The target, an OST-HTH/LOTUS domain-containing protein from Sphingomonadales, or possibly one domain of it: PASPPTAAAAAAAPAPAGTGAAVDPEVVRLLIDAYDEAKRDERGFVALGPVGQRVGNRSSFDVRNYGFKRLSDLVAAIPNFTTEVREGGQTWIKRIR

The starting binder, a nanobody of 118 residues: QVQLVESGGGLVQPGGSLRLSCVDSRSFFSNYIRNWYRQAPGKERELVAALSFAGITMYADSVKGRFTISRDNAKNTVYLQMRDLKPEDTAVYYCNLRRASGEYAGPWGQGTQVTVSS

Backbone model:
Amino acid sequence: PASPPTAAAAAAAPAPAGTGAAVDPEVVRLLIDAYDEAKRDERGFVALGPVGQRVGNRSSFDVRNYGFKRLSDLVAAIPNFTTEVREGGQTWIKRIR
Amino acid sequence: QVQLVESGGGLVQPGGSLRLSCVDSRSFFSNYIRNWYRQAPGKERELVAALSFAGITMYADSVKGRFTISRDNAKNTVYLQMRDLKPEDTAVYYCNLRRASGEYAGPWGQGTQVTVSS
Repeated sequence: PASPPTAAAAAAAPAPAGTGAAVDPEVVRLLIDAYDEAKRDERGFVALGPVGQRVGNRSSFDVRNYGFKRLSDLVAAIPNFTTEVREGGQTWIKRIR
Repeated sequence: QVQLVESGGGLVQPGGSLRLSCVDSRSFFSNYIRNWYRQAPGKERELVAALSFAGITMYADSVKGRFTISRDNAKNTVYLQMRDLKPEDTAVYYCNLRRASGEYAGPWGQGTQVTVSS
């Protein structure tokens, strides 16, 4: 596609704390790009830690700017990924296409 | 057990519009992601649009800019507004609910047929 559309329901307008309603579409794109570049397991999952590290290396991204305490909370609030908590409490993610 | 009922399909000419509805009698607050899928004859079911509990949307590349997913919480209804319809949009459209973990809340409904033909 030539350019990404801005989702009407995900506009960058201010949102109540902790709801996550104002997640910037560019952050979603950065997460997708980081996921696509990471090594996936046999089921298509990637550990969230390396994804977060890649996003942080490429931007001044901070999950707290979107009303979340943890990246896993933000990822669970967007429809682009499914999440799985594995032993040790580590979050793994798989992209939904 | 969740039971979702899709409606609003029909026969429409290319360039036309339709609004699909999906009534969710068991919408227990904001923990589910609402999804619209479609399945054309001989093809696998594909995700078309999703709306998270946080109001964030996702669309398949083939429908971006033409389709809009929305929700009316008072009516427990999810909508798919389809504009600029094309013959390749012809399919049975289904709605379903899932958690962030990927688990569906219940079985697929019967779907609603959309046919785009002159």

The site centres on a short stretch of the target that runs from a helix (Ala76, Ala77) through a loop (Ile78, Pro79, Asn80) into a strand (Phe81, Thr82, Thr83). Residues are numbered sequentially along each chain, without an antibody numbering scheme. Every structure and binding outcome here is computed, and none has been measured.

In the starting model, the binder's Ile33, in CDR1, rests on target Pro79. In CDR2, Ser52 hydrogen-bonds to the backbone of target Ala77, Phe53 covers the helical alanines, and Ile56 and Met58 lie against the loop and its neighbours. CDR3 meets the loop and strand, with hydrogen bonds from Arg98 and from the backbone of Ala100 and Gly102. Each round makes a substitution in the best design so far and is judged against that design.

Round 1 makes S52V. Besides bonding to the backbone of target Ala77, the binder's Ser52 touches target Ile78. The bottom line on S52V is poorer predicted binding, and the starting design stays. The variant has no reliably modelled pose, so its contacts cannot be read. Valine has no hydroxyl and branches close to the backbone, which suggests a lost hydrogen bond, crowding, or both.

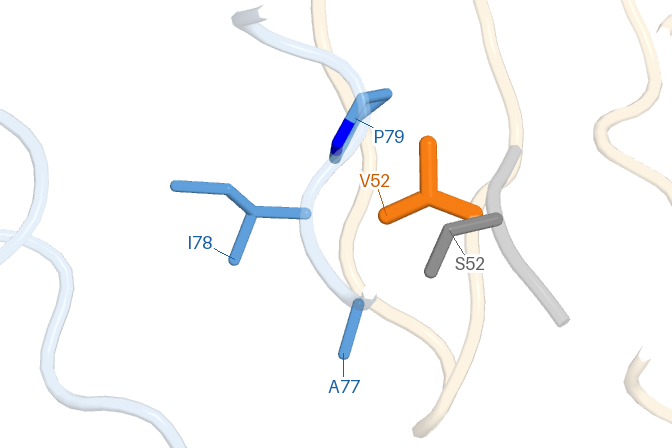
S52V beside target Ala77, Ile78 and Pro79, with the old side chain in gray, the new one in orange and target residues in blue. In every panel, a dashed line is a polar contact in that particular model; some don't hold up in repeat predictions, and the text doesn't count them.

Round 2 makes F53W, where the binder's phenylalanine lies on target Ala76 and Ala77. The effect on predicted binding is an improvement, and F53W is carried forward. Trp53 covers the same alanines, while the pose shifts and binder Arg98 gains a hydrogen bond to the backbone of target Phe81. Alanines leave a low, nonpolar surface that a broad indole ring may cover well, though the gain could also come from the new seating of Arg98.

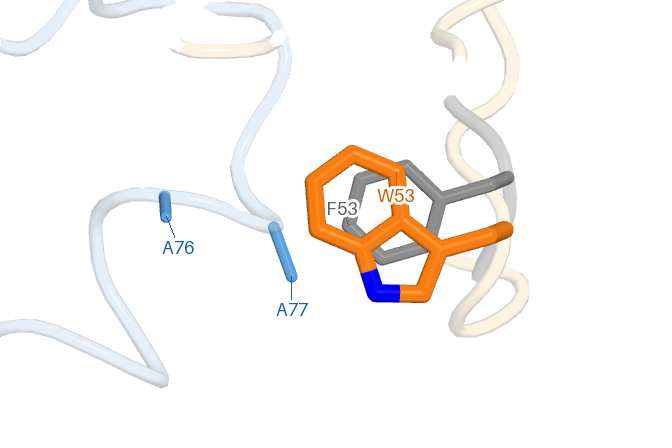
F53W with target Ala76 and Ala77.

Round 3 tries R98Y in CDR3. The binder's Arg98 now bonds to the backbone of target Pro79 and Phe81 and leans on target Ile96. Introduced into this binder, R98Y is a large setback for predicted binding, and no dependable pose emerges. Tyrosine can donate a hydrogen bond, but its rigid ring probably cannot match the way arginine reaches neighbouring backbone carbonyls.

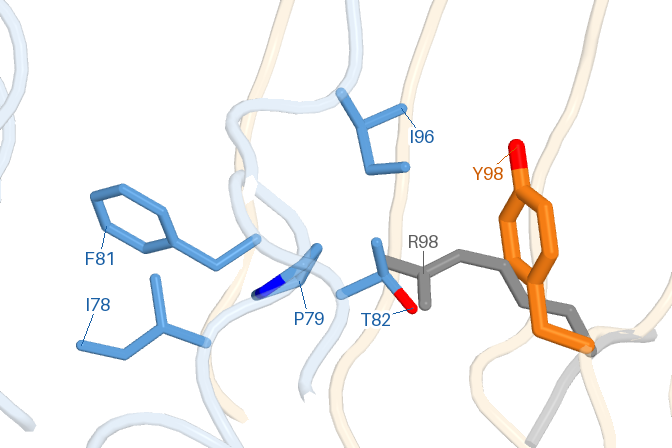
R98Y with target Pro79, Phe81 and Ile96.

Round 4 tests S52D. In the current pose, binder Ser52 bonds to the backbone of target Ala77 and sits against that residue and Pro79. Introducing S52D sharply decreases the predicted affinity, and the binder's placement becomes uncertain. Aspartate is fairly small, but it normally cannot donate a hydrogen bond, and it would likely bring a negative charge up against a carbonyl oxygen.

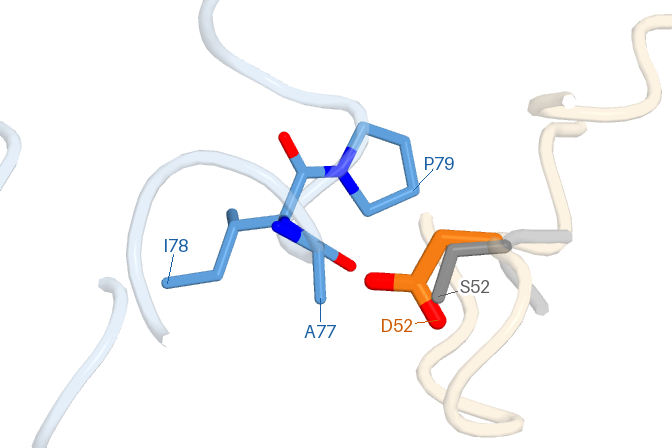
S52D with target Ala77, Ile78 and Pro79.

Round 5 makes S52Y, replacing the same serine beside target Ala77 and Pro79. It would seem that S52Y leaves the computed affinity far lower. There is no trustworthy pose to inspect. Tyrosine keeps a hydroxyl but carries it at the far end of a ring, so the likely lesson is that the donor must sit close to the binder's own backbone.

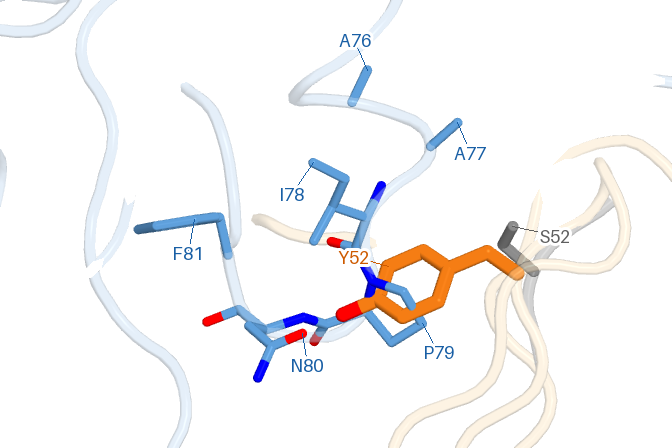
S52Y with the target stretch from Ala76 to Phe81.

Round 6 turns to M58I, where the binder's methionine lies across target Pro79 and Asn80. The bottom line is much poorer predicted binding, with no settled pose. Both side chains are hydrophobic and similar in size, so shape is the plausible difference. Methionine is long and can bend along the loop, whereas isoleucine holds its bulk near the backbone.

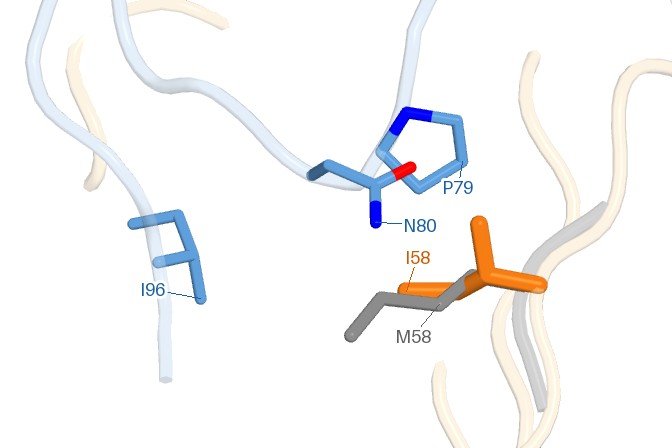
M58I with target Pro79, Asn80 and Ile96.

Round 7 makes W53K, replacing the binder's indole over target Ala76 and Ala77. Judged against the best design so far, the effect on modelled binding is a large reduction, and the complex is no longer well defined. Phenylalanine and tryptophan both offer these alanines a flat, nonpolar face. Lysine presumably covers less of them, and they offer nothing to its charge.

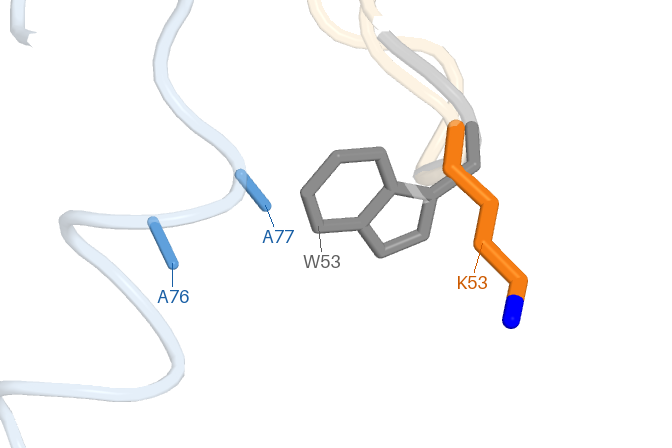
W53K with target Ala76 and Ala77.

Round 8 tries R98M, at the arginine that bonds to the target backbone at Pro79 and Phe81 and touches Ile96. In this binder, R98M is a severe setback for predicted binding. No firm pose is found. Methionine keeps much of arginine's length and flexibility but none of its side-chain donors, which suggests that nonpolar contact alone cannot do this position's job.

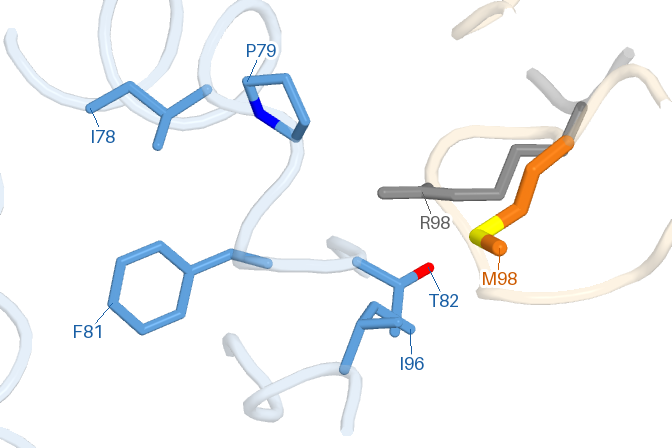
R98M with target Pro79, Phe81 and Ile96.

Round 9 makes S101P in CDR3, where the binder's serine only grazes target Thr82 and Thr83. Introducing S101P greatly decreases the expected affinity and leaves the pose unresolved. The serine's slight contacts do not explain this. Proline restricts the backbone and removes its amide hydrogen, so it may distort the segment in which binder Ala100 and Gly102 bond to the target strand.

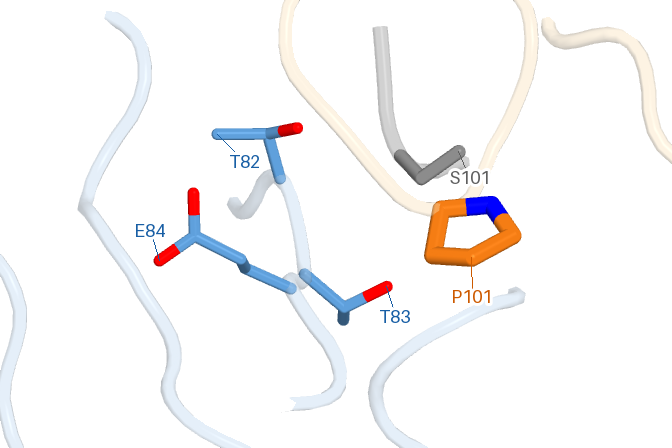
S101P with target Thr82, Thr83 and Glu84.

Round 10 tests S52R, at the serine bonded to the backbone of target Ala77. The predicted affinity appears to end up far lower, and the binder cannot be placed with confidence. Arginine is a good hydrogen-bond donor, but it is probably much too long for the space that serine occupies beside target Ala77 and Pro79.

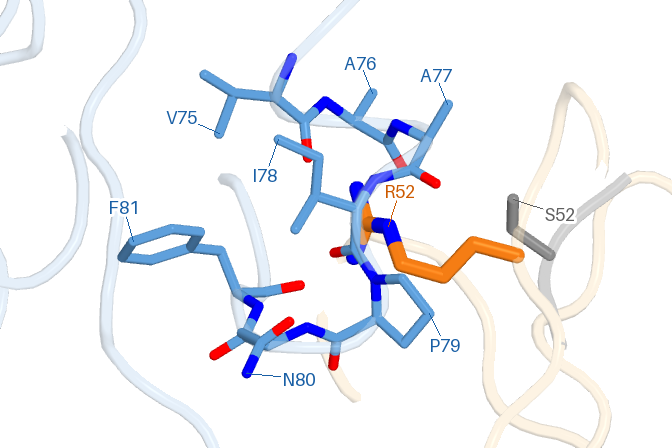
S52R with the target stretch from Val75 to Phe81.

Round 11 makes I33L in CDR1, where the binder's isoleucine rests on target Pro79. The bottom line on I33L is much weaker predicted binding, without a reliable pose. Leucine has the same atoms as isoleucine, with the branch one carbon further out. That so small a change costs so much suggests a close fit, either against the proline ring or among the surrounding binder residues.

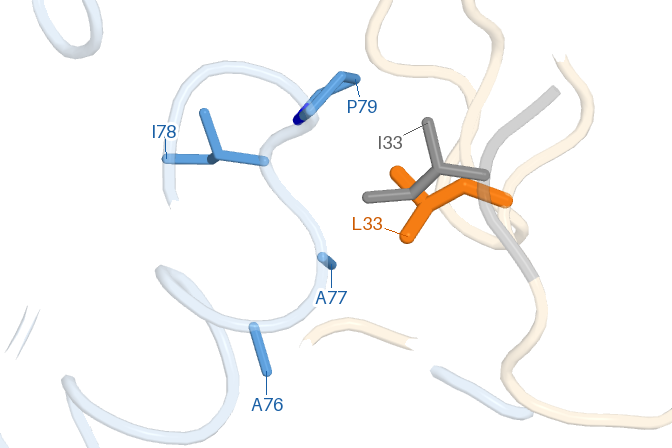
I33L with target Ala76, Ala77, Ile78 and Pro79.

Round 12 tries R98L, again at the arginine that reaches the backbone of target Pro79 and Phe81. The effect on computed binding is a steep reduction, and the new contacts cannot be assigned. Leucine could in principle pack against target Ile96, but like methionine it has no side-chain donor for the carbonyls, which is the likely cause.

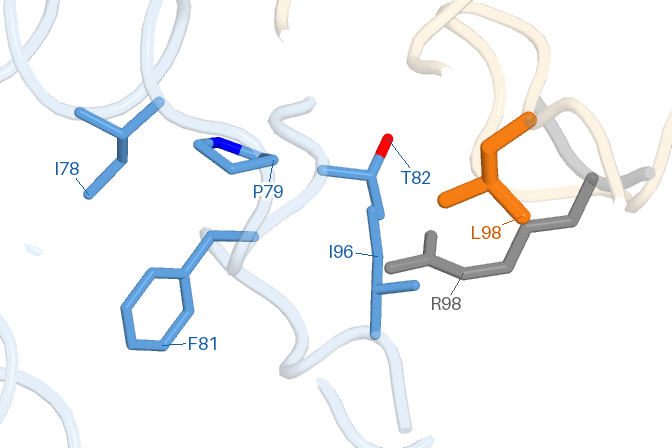
R98L with target Pro79, Phe81 and Ile96.

Round 13 makes S52L, at the serine tucked against target Ala77 and Pro79. Introduced here, S52L is a major setback for modelled binding, with no convincing pose. Nonpolar, aromatic, acidic and basic replacements have now all fared worse than serine. Each is larger and lacks its short-reach hydroxyl, so both size and hydrogen bonding may matter, and these rounds do not separate them.

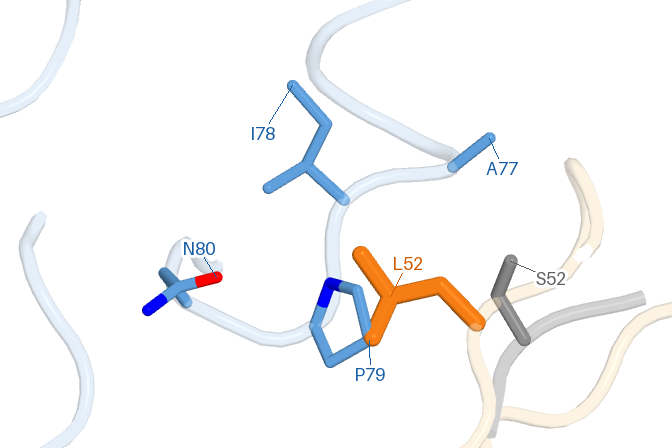
S52L with target Ala77, Ile78, Pro79 and Asn80.

Round 14 tests I33T, at the binder isoleucine lying on target Pro79. Introducing I33T decreases the predicted affinity, though less than I33L does. Thr33 hardly reaches the proline, and the pose shifts. Binder Trp53 gains a hydrogen bond to the backbone of target Ala76, and binder Gly102 gains a backbone-to-backbone bond with target Thr83. However, the binder's Ser52, Ile56 and Ala100 lose their packing on target Ala77, Pro79 and Ala76, respectively.

The new bonds apparently do not repay the lost packing. Threonine branches at the same carbon as isoleucine, which may explain why it does less harm than leucine despite being smaller and more polar.

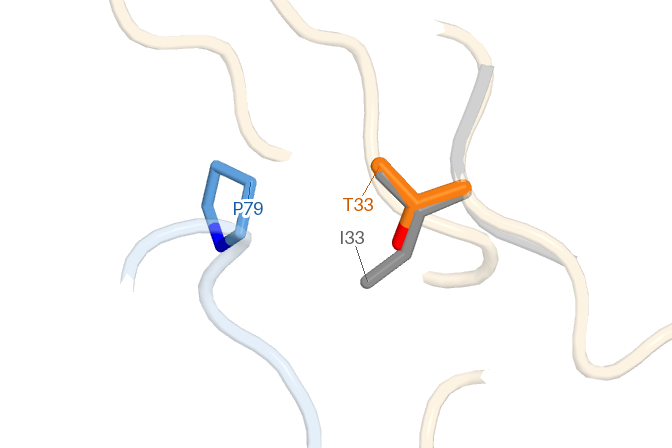
I33T with target Pro79.

Round 15 makes A100P in CDR3. The binder's Ala100 touches target Ala76, and its backbone bonds to target Thr82 and to the backbone of Thr83. It would seem that A100P leaves the predicted affinity higher, and it joins F53W in the best design so far. In a shifted pose, Pro100 keeps the Ala76 contact and the bond with Thr83, but loses the bond to Thr82. The ring may hold CDR3 in a shape that already suits the strand. The contrast with S101P suggests that such stiffening helps only where the local backbone can accept it.

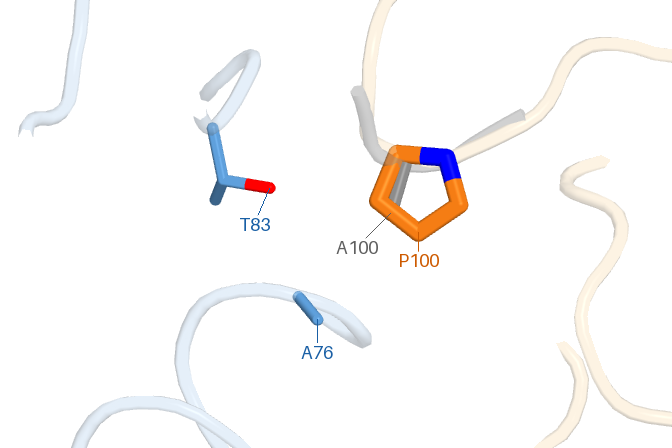
A100P with target Ala76 and Thr83.

Round 16 tries Y104L, at a CDR3 tyrosine with no consistent contact with the target. The bottom line is improved predicted binding, and Y104L is carried forward with F53W and A100P. Leu104 makes no lasting contact either. The pose shifts, and binder Ile56 loses a contact with target Ala77. These contacts do not explain the gain, although an indirect effect on the shape of CDR3 is possible.

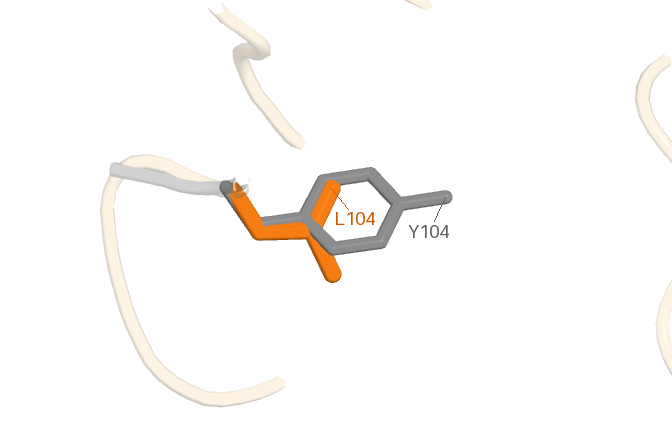
Y104L, with no target residue close enough to be drawn.

Round 17 makes R98H. In the best design so far, binder Arg98 still bonds to the backbone of target Pro79 and Phe81. The effect of R98H on predicted binding is a large reduction, and the pose is left in doubt. Histidine can donate a hydrogen bond, but it is shorter and mostly uncharged. Together with the tyrosine, methionine and leucine results, this points to a need for both arginine's reach and its guanidinium group.

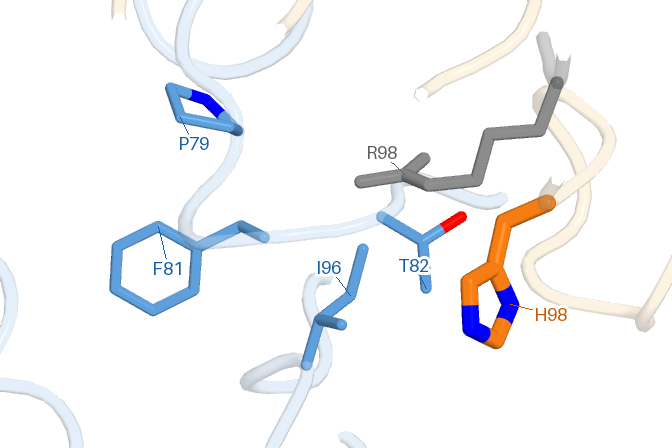
R98H with target Pro79, Phe81, Thr82 and Ile96.

Round 18 tests A105L, at a CDR3 alanine that does not regularly meet the target. Introduced into this binder, A105L is a roughly neutral change for predicted binding, and it is not kept. Leu105 also forms no persistent contact, so the added bulk probably lies clear of the interface.

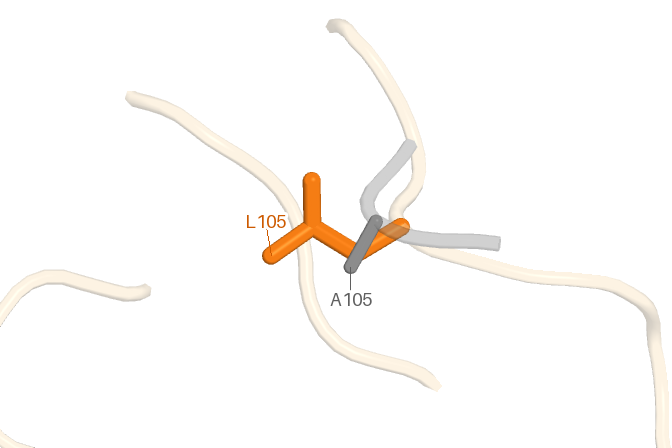
A105L, with no target residue near enough to be shown.

Round 19 makes M58E, where the binder's methionine now lies against target Pro79, Asn80 and Ile96. Introducing M58E strongly decreases the computed affinity, and no credible pose results. Glutamate has a similar reach but would put a charge on a largely nonpolar patch. Read alongside M58I, this suggests that the position needs flexible length and nonpolar character together.

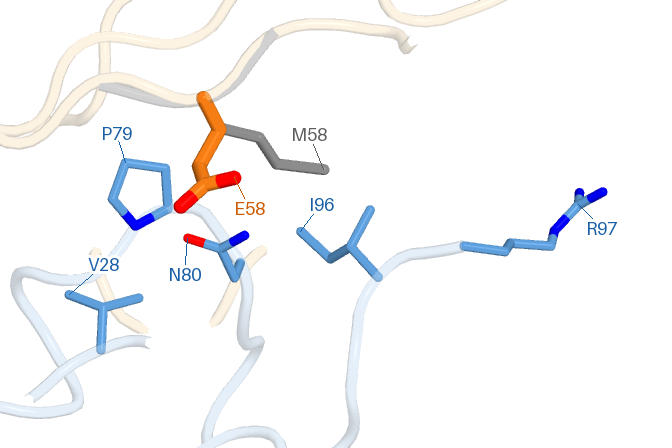
M58E with target Val28, Pro79, Asn80, Ile96 and Arg97.

The best design overall is F53W/A100P/Y104L: QVQLVESGGGLVQPGGSLRLSCVDSRSFFSNYIRNWYRQAPGKERELVAALSWAGITMYADSVKGRFTISRDNAKNTVYLQMRDLKPEDTAVYYCNLRRPSGELAGPWGQGTQVTVSS

It is predicted to bind far better than the starting design, although its modelled interface is only moderately certain.

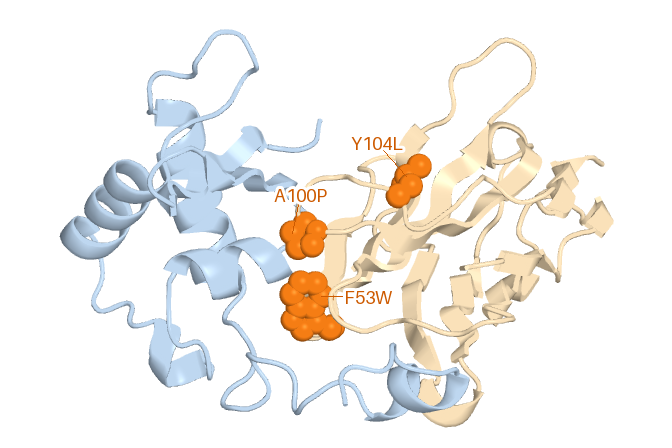
The whole final complex, with the target in pale blue, the binder in pale orange and the side chains changed by F53W/A100P/Y104L as orange spheres.

The predictions favor a binder that surrounds target Pro79 with well-fitted nonpolar side chains and supplies hydrogen bonds to the target backbone around it. In the final model, binder Ile33, Ala50, Ser52, Ile56 and Met58 all touch that proline. Ile56 also reaches target Val23 and Ile78, and binder Phe29 meets target Ala10. Binder positions 29, 50 and 56 are untested, so their preferences remain open. Away from the contacts, leucine is preferred to tyrosine at position 104 for reasons that are unclear, and it makes little difference at 105.

At the binder positions that carry the interface, the predictions favor a small hydroxyl at 52 for the backbone of target Ala77, and arginine at 98 for the backbone of target Pro79 and Phe81. They favor a broad aromatic ring at 53 over the helical alanines, with tryptophan ahead of phenylalanine, along with isoleucine at 33, flexible methionine at 58, and proline at 100 beside the strand. They argue against enlarging Ser52, replacing Arg98, putting charge at 53 or 58, or placing proline at 101. They also argue against treating hydrophobic residues as interchangeable around target Pro79, where even I33L and M58I carry a large predicted cost.